# Reading the interface between a minibinder and a Dysgonomonas lipase

The binder covers a patch of a Dysgonomonas lipase where helices and loops present aromatic, aliphatic and polar side chains. All structures and effects here are computed, and none is confirmed by experiment.

Target: MKDRRKEQAKEWALVHYYQEQNEALLKQPLDSNRVVFIGNSITKHWFGFDSLFFTSNHYINRGIIGQTTPQILGRFREDVINLHPCIVVIGGGINDIAENTGEYDEERTVDNIISMVDLAQTNNIKVILTSVLPAVTFDWSRKVQGAPTKVKSLNSCIKKYAEANNLTYVDYYSHLADENGSFNPQYSEDGVHPNREGYLIMKPLIQDAINKLLNK

Starting binder, 67 residues: MSFDLLEKLENYMDSEELAEYYFPNNIKAYWRFADALQSEDEREEMIDILEDEGEEAFEEYLKQFAE

Folding the sequences together gives this model.
Amino acid sequence: MKDRRKEQAKEWALVHYYQEQNEALLKQPLDSNRVVFIGNSITKHWFGFDSLFFTSNHYINRGIIGQTTPQILGRFREDVINLHPCIVVIGGGINDIAENTGEYDEERTVDNIISMVDLAQTNNIKVILTSVLPAVTFDWSRKVQGAPTKVKSLNSCIKKYAEANNLTYVDYYSHLADENGSFNPQYSEDGVHPNREGYLIMKPLIQDAINKLLNK
Amino acid sequence: MSFDLLEKLENYMDSEELAEYYFPNNIKAYWRFADALQSEDEREEMIDILEDEGEEAFEEYLKQFAE
Repeated sequence: MKDRRKEQAKEWALVHYYQEQNEALLKQPLDSNRVVFIGNSITKHWFGFDSLFFTSNHYINRGIIGQTTPQILGRFREDVINLHPCIVVIGGGINDIAENTGEYDEERTVDNIISMVDLAQTNNIKVILTSVLPAVTFDWSRKVQGAPTKVKSLNSCIKKYAEANNLTYVDYYSHLADENGSFNPQYSEDGVHPNREGYLIMKPLIQDAINKLLNK
Repeated sequence: MSFDLLEKLENYMDSEELAEYYFPNNIKAYWRFADALQSEDEREEMIDILEDEGEEAFEEYLKQFAE
């Protein structure tokens, strides 16, 4: 008989990754100003570089390293909906471009983001969409070609969708990219993940967007 | 004594544990390996290396993440 824990741990979307933290939160009184940040390694690493940004603002970090948009969608109920935030910040798409869970499909990637927005809005959660950050190559997926063009195209799609639907869109990309569409080396050491200085650029951009939605 | 490496490689939940075990003092290699473990193609290749060539070959393969 296979270990039930092993079967659950093979779960592709990692729906139980934050289970203990979610249960602990749900034992506390509802925070009417709760904001959930959901995403991939870029969201996950932010807590490591600036935990005070999250803990001082009651911002809940639900980043998981390496996740694609279908994986983030797969845990969206557990890690966003069930936490009853007033705002969700959605960041995703770079790992779809890196092909972590299969061949990149821009339309499918956008559809996954749209599905997350639909779930949030149906549950009275306001949405902030964020741009995919610059990338040229991926150290773990070096055969992927054309990442700069794919990032710009995906960001154009996300921005157009946000505008057509009156959703807040935060453009990290234009503040972190160099003139060639690469990650500015001041803000990243590997050309995909922000360093501390890169997160310091991103922080006021998202804080301003959150404050506007909270009427602060 | 040691964990079951094949079981850990098959389990997405164990990616950060593996990265800490192999790269506890190299944060760049840690992130690269953790990202690779989330790629289905890379995970399958690492499992194949371990099953077909053994743990020593797998550890040699991991050196690319520390480059």

Substitutions are always in the binder. Each mutant is made from and compared with the baseline, the best design so far.

## Mutant 1

W31 packs against target H45, and Q38 against target I65 and G66. With W to L at position 31 and Q to V at position 38, would the complex be more or less stable?

Result: Less stable, by prediction. No reliable pose emerges, so contacts cannot explain the loss.

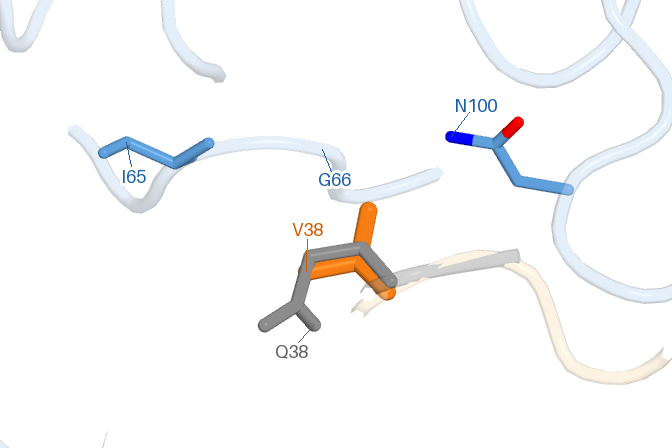
Q to V at position 38, overlaid on the earlier pose near target I65 and G66 (old side chain gray, new orange, target blue). Only one of the repeated predictions is pictured each time, with dashes for its possible hydrogen bonds; the text follows the consensus of the predictions, so the two can differ.

## Mutant 2

M13 touches target L14 and Y17; D35, target W140 and H193; Q38, target I65 and G66. Assess whether M to L at position 13, D to E at 35 and Q to E at 38 damage binding.

Result: They do; predicted binding suffers. The pose is too uncertain to show why.

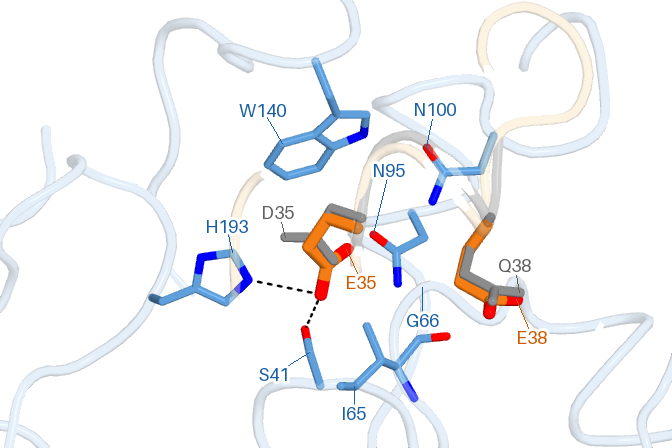
The glutamates at 35 and 38 near target S41, I65 and H193.

## Mutant 3

M13 touches target L14 and Y17, W31 touches target H45, and R32 salt-bridges target D139. Claim: M to Y at position 13, W to N at 31 and R to E at 32 leave binding about equal. True or false?

Result: False; predicted binding is worse, with no dependable pose. Repulsion between E32 and target D139 may contribute.

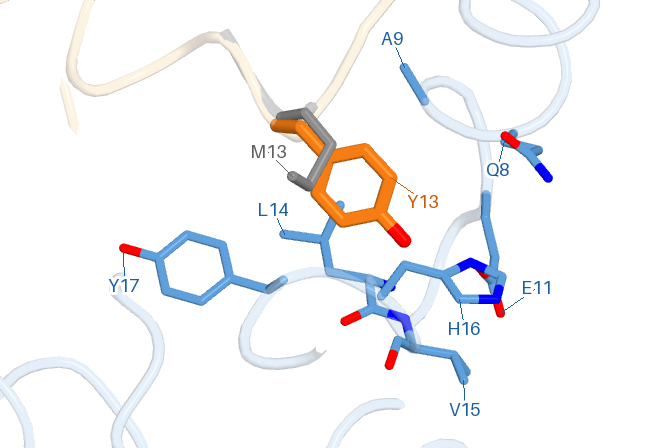
M to Y at position 13, overlaid on the earlier pose near target L14 and Y17.

## Mutant 4

E10 grazes target K10, and S39 rests on target N100. Can I order E to T at position 10 with S to N at 39 without worrying about binding?

Result: Yes, predicted binding improves, and this becomes the baseline. T10 remains peripheral. N39 hydrogen-bonds to target N100 and S141 and packs against W140, so its longer reach may help.

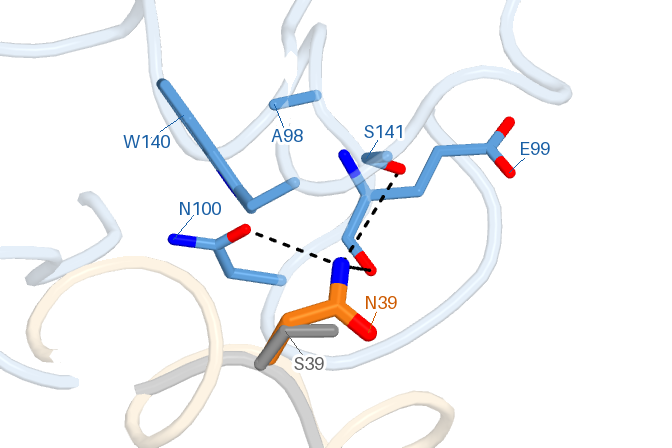
S to N at position 39, with target N100, W140 and S141.

## Mutant 5

D35 hydrogen-bonds to target H193 and packs against W140, which binder E42 only brushes. Are D to E at position 35 and E to Q at 42 harmful or helpful?

Result: Helpful in the model; both carry forward. Q42 still brushes target W140, while E35 adds a hydrogen bond to target S41 and contact with I65. Its extra methylene probably supplies the reach, although it does not rescue mutant 2.

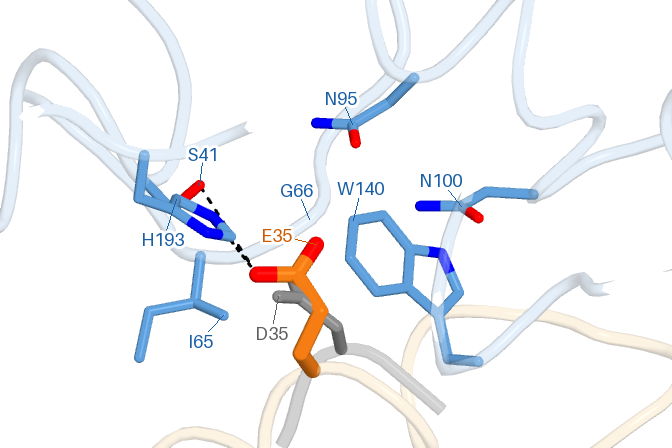
D to E at position 35, with target S41, W140 and H193.

## Mutant 6

M13 touches target L14, H16 and Y17; Q38, target I65 and G66; N39, target N100 and W140. With M to P at position 13, Q to S at 38 and N to I at 39, would the complex be more or less stable?

Result: More stable, by prediction, giving a new baseline with a shifted pose. P13 packs against target L14, Y17 and I64, S38 against G66, and I39 against N100 and W140. Binder E16 switches its hydrogen bond from target Y17 to H45, and binder D14 takes over Y17. Compact side chains at 13 and 38 may permit this reseating.

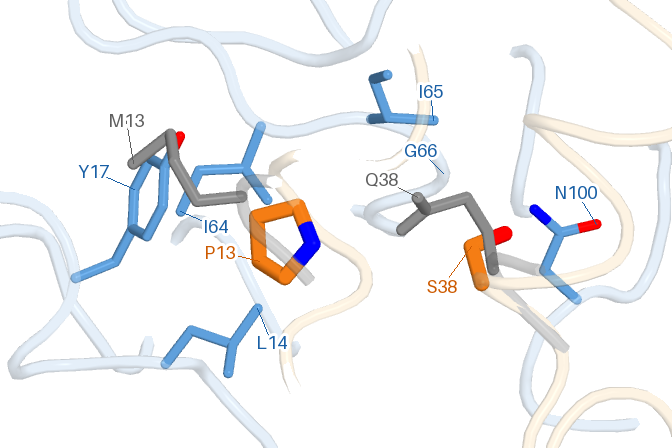
P13 and S38 near target L14, Y17 and G66, with the old binder overlaid on the new pose.

## Mutant 7

Y12 touches target L14, and E35 hydrogen-bonds to target S41, H193 and the G66 backbone. Assess whether Y to W at position 12 and E to R at 35 damage binding.

Result: They do; predicted binding suffers badly, leaving no trustworthy pose. Arginine probably cannot replace the hydrogen-bond-accepting carboxylate.

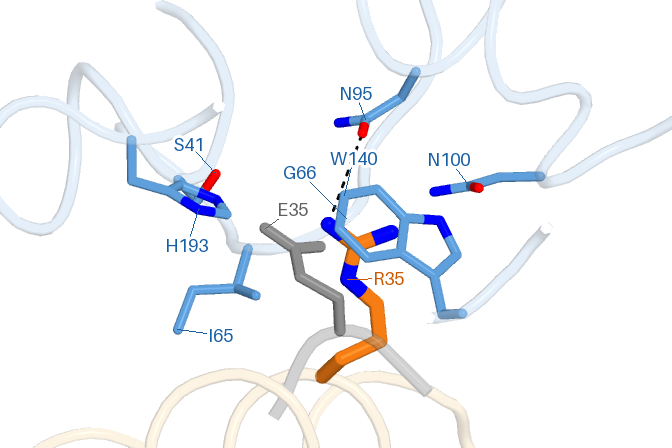
E to R at position 35, with target S41, G66 and H193.

## Mutant 8

I39 packs against target N100 and W140, and E40 skims target Q8. Claim: I to L at position 39 and E to V at 40 leave binding about equal. True or false?

Result: True in the model, and the baseline stays. L39 touches only target N100, and V40 remains marginal. Both sites apparently allow some variation.

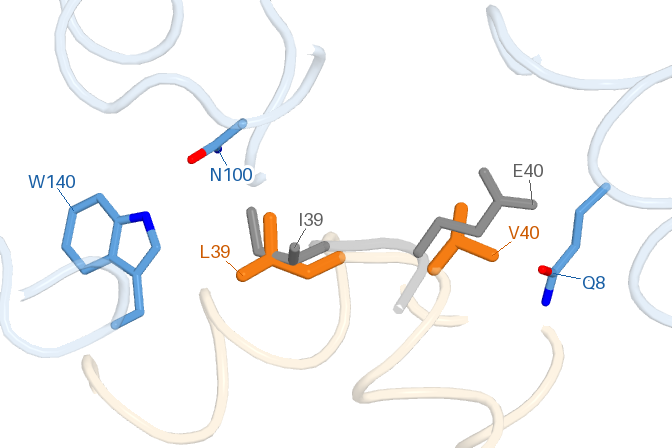
L39 and V40, with target Q8, N100 and W140.

## Mutant 9

E16 hydrogen-bonds to target H45; W31 touches target S41, H45, D190 and H193; I39 touches target N100 and W140. Can I safely order E to K at position 16, W to F at 31 and I to T at 39?

Result: No, predicted binding drops sharply. The pose moves, K16 finds no lasting partner, F31 keeps only the target histidines, and T39 only target N100. These losses may add up.

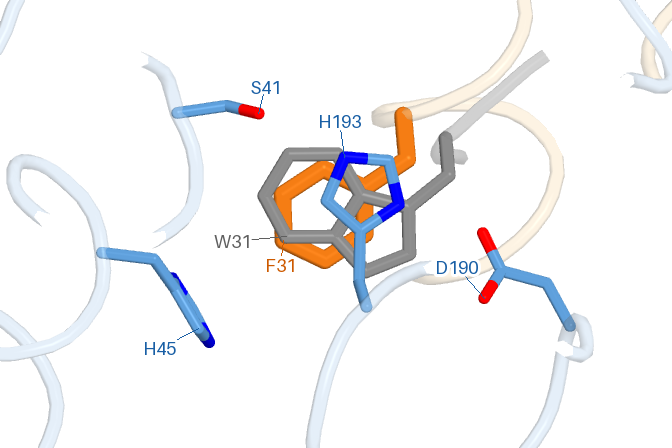
W to F at position 31, with target H45, D190 and H193.

## Mutant 10

D14 hydrogen-bonds to target Y17, and E16 to target H45. Are D to I at position 14 and E to L at 16 harmful or helpful?

Result: Harmful, by prediction. I14 packs against target L14 and L16 against target I65, but these nonpolar contacts apparently cannot repay the lost hydrogen bonds.

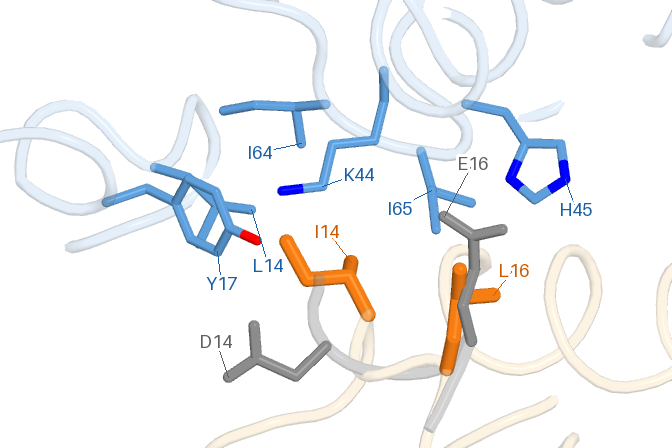
Binder I14 and L16, with target Y17, H45 and I65.

## Mutant 11

Y30 grazes target H45, and I39 touches target N100 and W140. With Y to E at position 30 and I to T at 39, would the complex be more or less stable?

Result: Much less stable in the model. E30 has no lasting contact, and T39 keeps both partners. The pose shifts, pulling binder P13 and D14 off target Y17, for reasons the local contacts leave unclear.

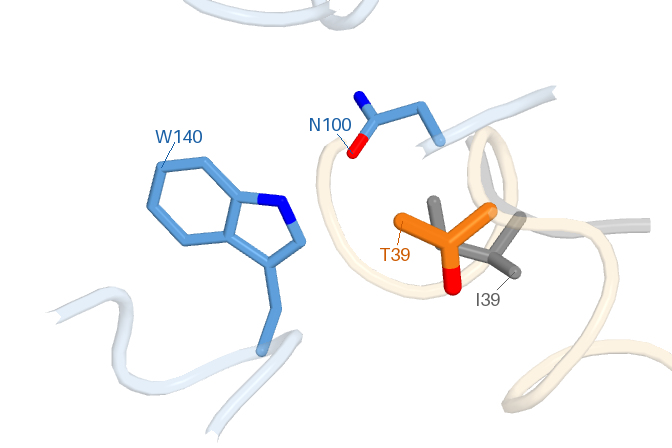
I to T at position 39, with target N100 and W140.

## Mutant 12

E35 bonds to target S41, G66 and H193; I39 touches target N100 and W140; E40 skims target Q8. Assess whether E to R at position 35, I to D at 39 and E to P at 40 damage binding.

Result: They do; predicted binding suffers greatly. In a shifted pose, R35 lies against target N100 and W140, D39 disengages, and P40 meets target W12. As in mutant 7, losing the carboxylate's bonds is a plausible cause.

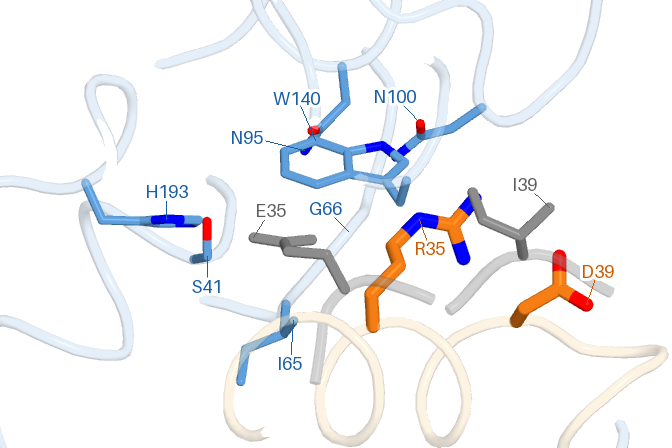
R35 and D39, with target N100, W140 and H193.

## Mutant 13

P13 touches target L14, Y17 and I64, and D14 bonds to target Y17. Claim: P to M at position 13 and D to S at 14 leave binding about equal. True or false?

Result: False; predicted binding is worse. M13 retains only target Y17 and S14 loses contact, which probably loosens this loop's grip.

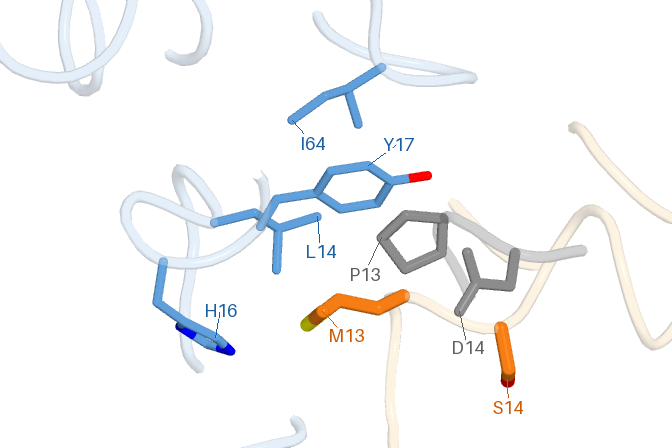
M13 and S14, with target L14, Y17 and I64.

## Mutant 14

E16 bonds to target H45, and W31 touches target S41, H45, D190 and H193. Can I safely order E to R at position 16 with W to F at 31?

Result: No, predicted binding falls steeply. R16 merely brushes target G48 and I65, and F31 misses target S41. Both the lost hydrogen bond and the smaller ring may matter.

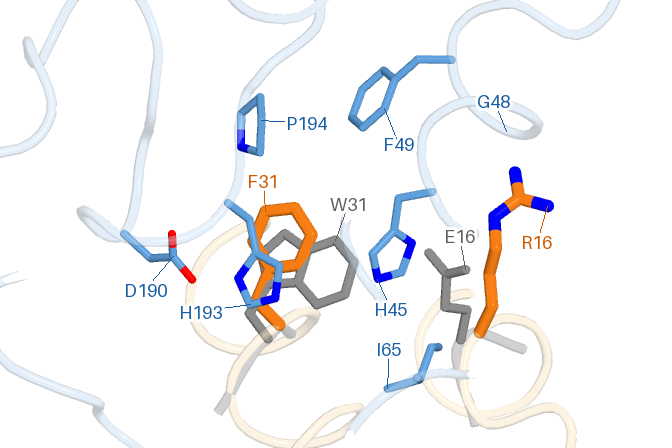
R16 and F31, with target H45, I65 and H193.

## Mutant 15

E20 has no lasting contact, W31 touches target S41, H45, D190 and H193, and S38 touches target G66. Are E to K at position 20, W to L at 31 and S to M at 38 harmful or helpful?

Result: Harmful in the model. K20 stays unengaged, L31 loses target S41, and M38 trades target G66 for I65. Leucine may underfill the tryptophan's site.

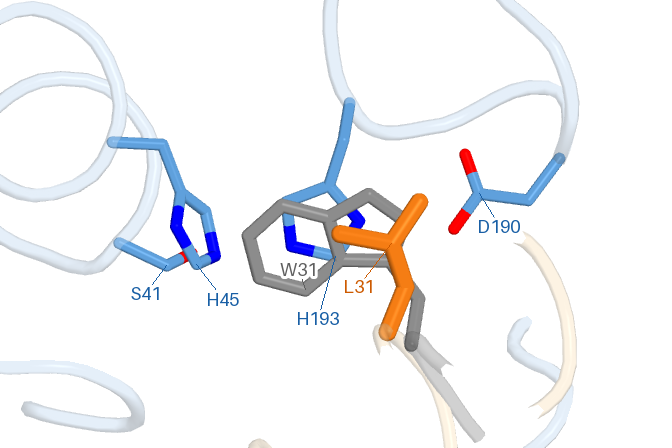
W to L at position 31, with target S41, H45 and H193.

## Mutant 16

E35 bonds to target S41, H193 and G66, which S38 also touches. With E to D at position 35 and S to K at 38, would the complex be more or less stable?

Result: Far less stable, by prediction, with no credible pose. Aspartate may fall short, and lysine may crowd target G66.

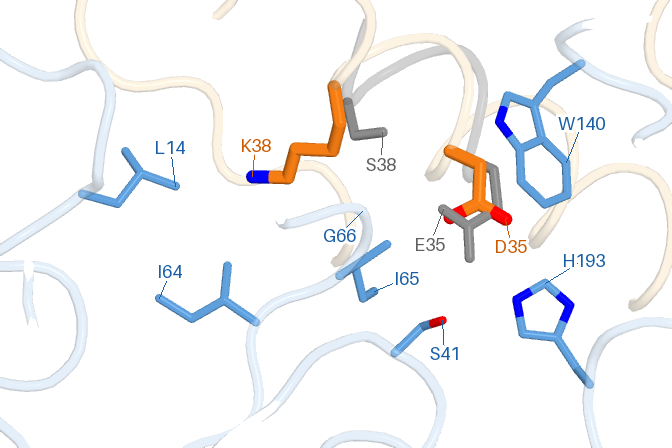
D35 and K38, with target S41, G66 and H193.

## Mutant 17

D14 bonds to target Y17, S38 touches target G66, and Q42 bonds to the target W140 backbone. Assess whether D to S at position 14, S to N at 38 and Q to A at 42 damage binding.

Result: They do; predicted binding suffers severely. S14 and A42 disengage, and a new bond from N38 to the target I65 backbone apparently cannot compensate.

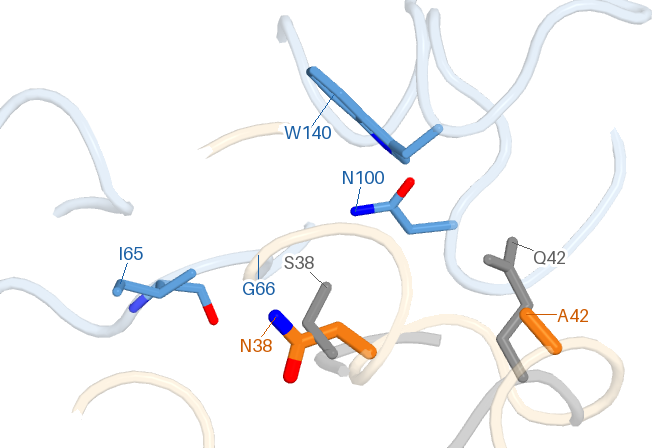
N38 and A42, with target I65, G66 and W140.

## What the target wants

Mutant 6, which builds on mutants 4 and 5, is the best design. It has a confidently modelled interface and is predicted to bind far better than the start.

Final binder: MSFDLLEKLTNYPDSEELAEYYFPNNIKAYWRFAEALSIEDQREEMIDILEDEGEEAFEEYLKQFAE

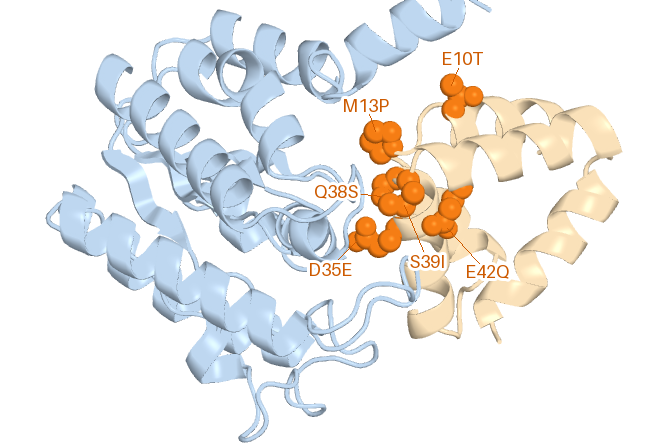
The final complex, target pale blue and binder pale orange, with changed side chains as orange spheres.

Because substitutions always come in groups, each position's role is an inference. The predictions favor glutamate at 35, reaching target S41, G66 and H193, and tryptophan at 31, spanning target S41, H45, D190 and H193. They favor proline at 13 against target L14, Y17 and I64, with acids at 14 and 16 bonding to target Y17 and H45.

Small serine suits 38, beside target G66. Isoleucine or leucine suits 39, against target N100, and glutamine at 42 can reach the target W140 backbone.

The predictions argue against positive charge at 16 or 35, smaller side chains at 31, bulk at 38, and giving up the hydrogen bond at 14.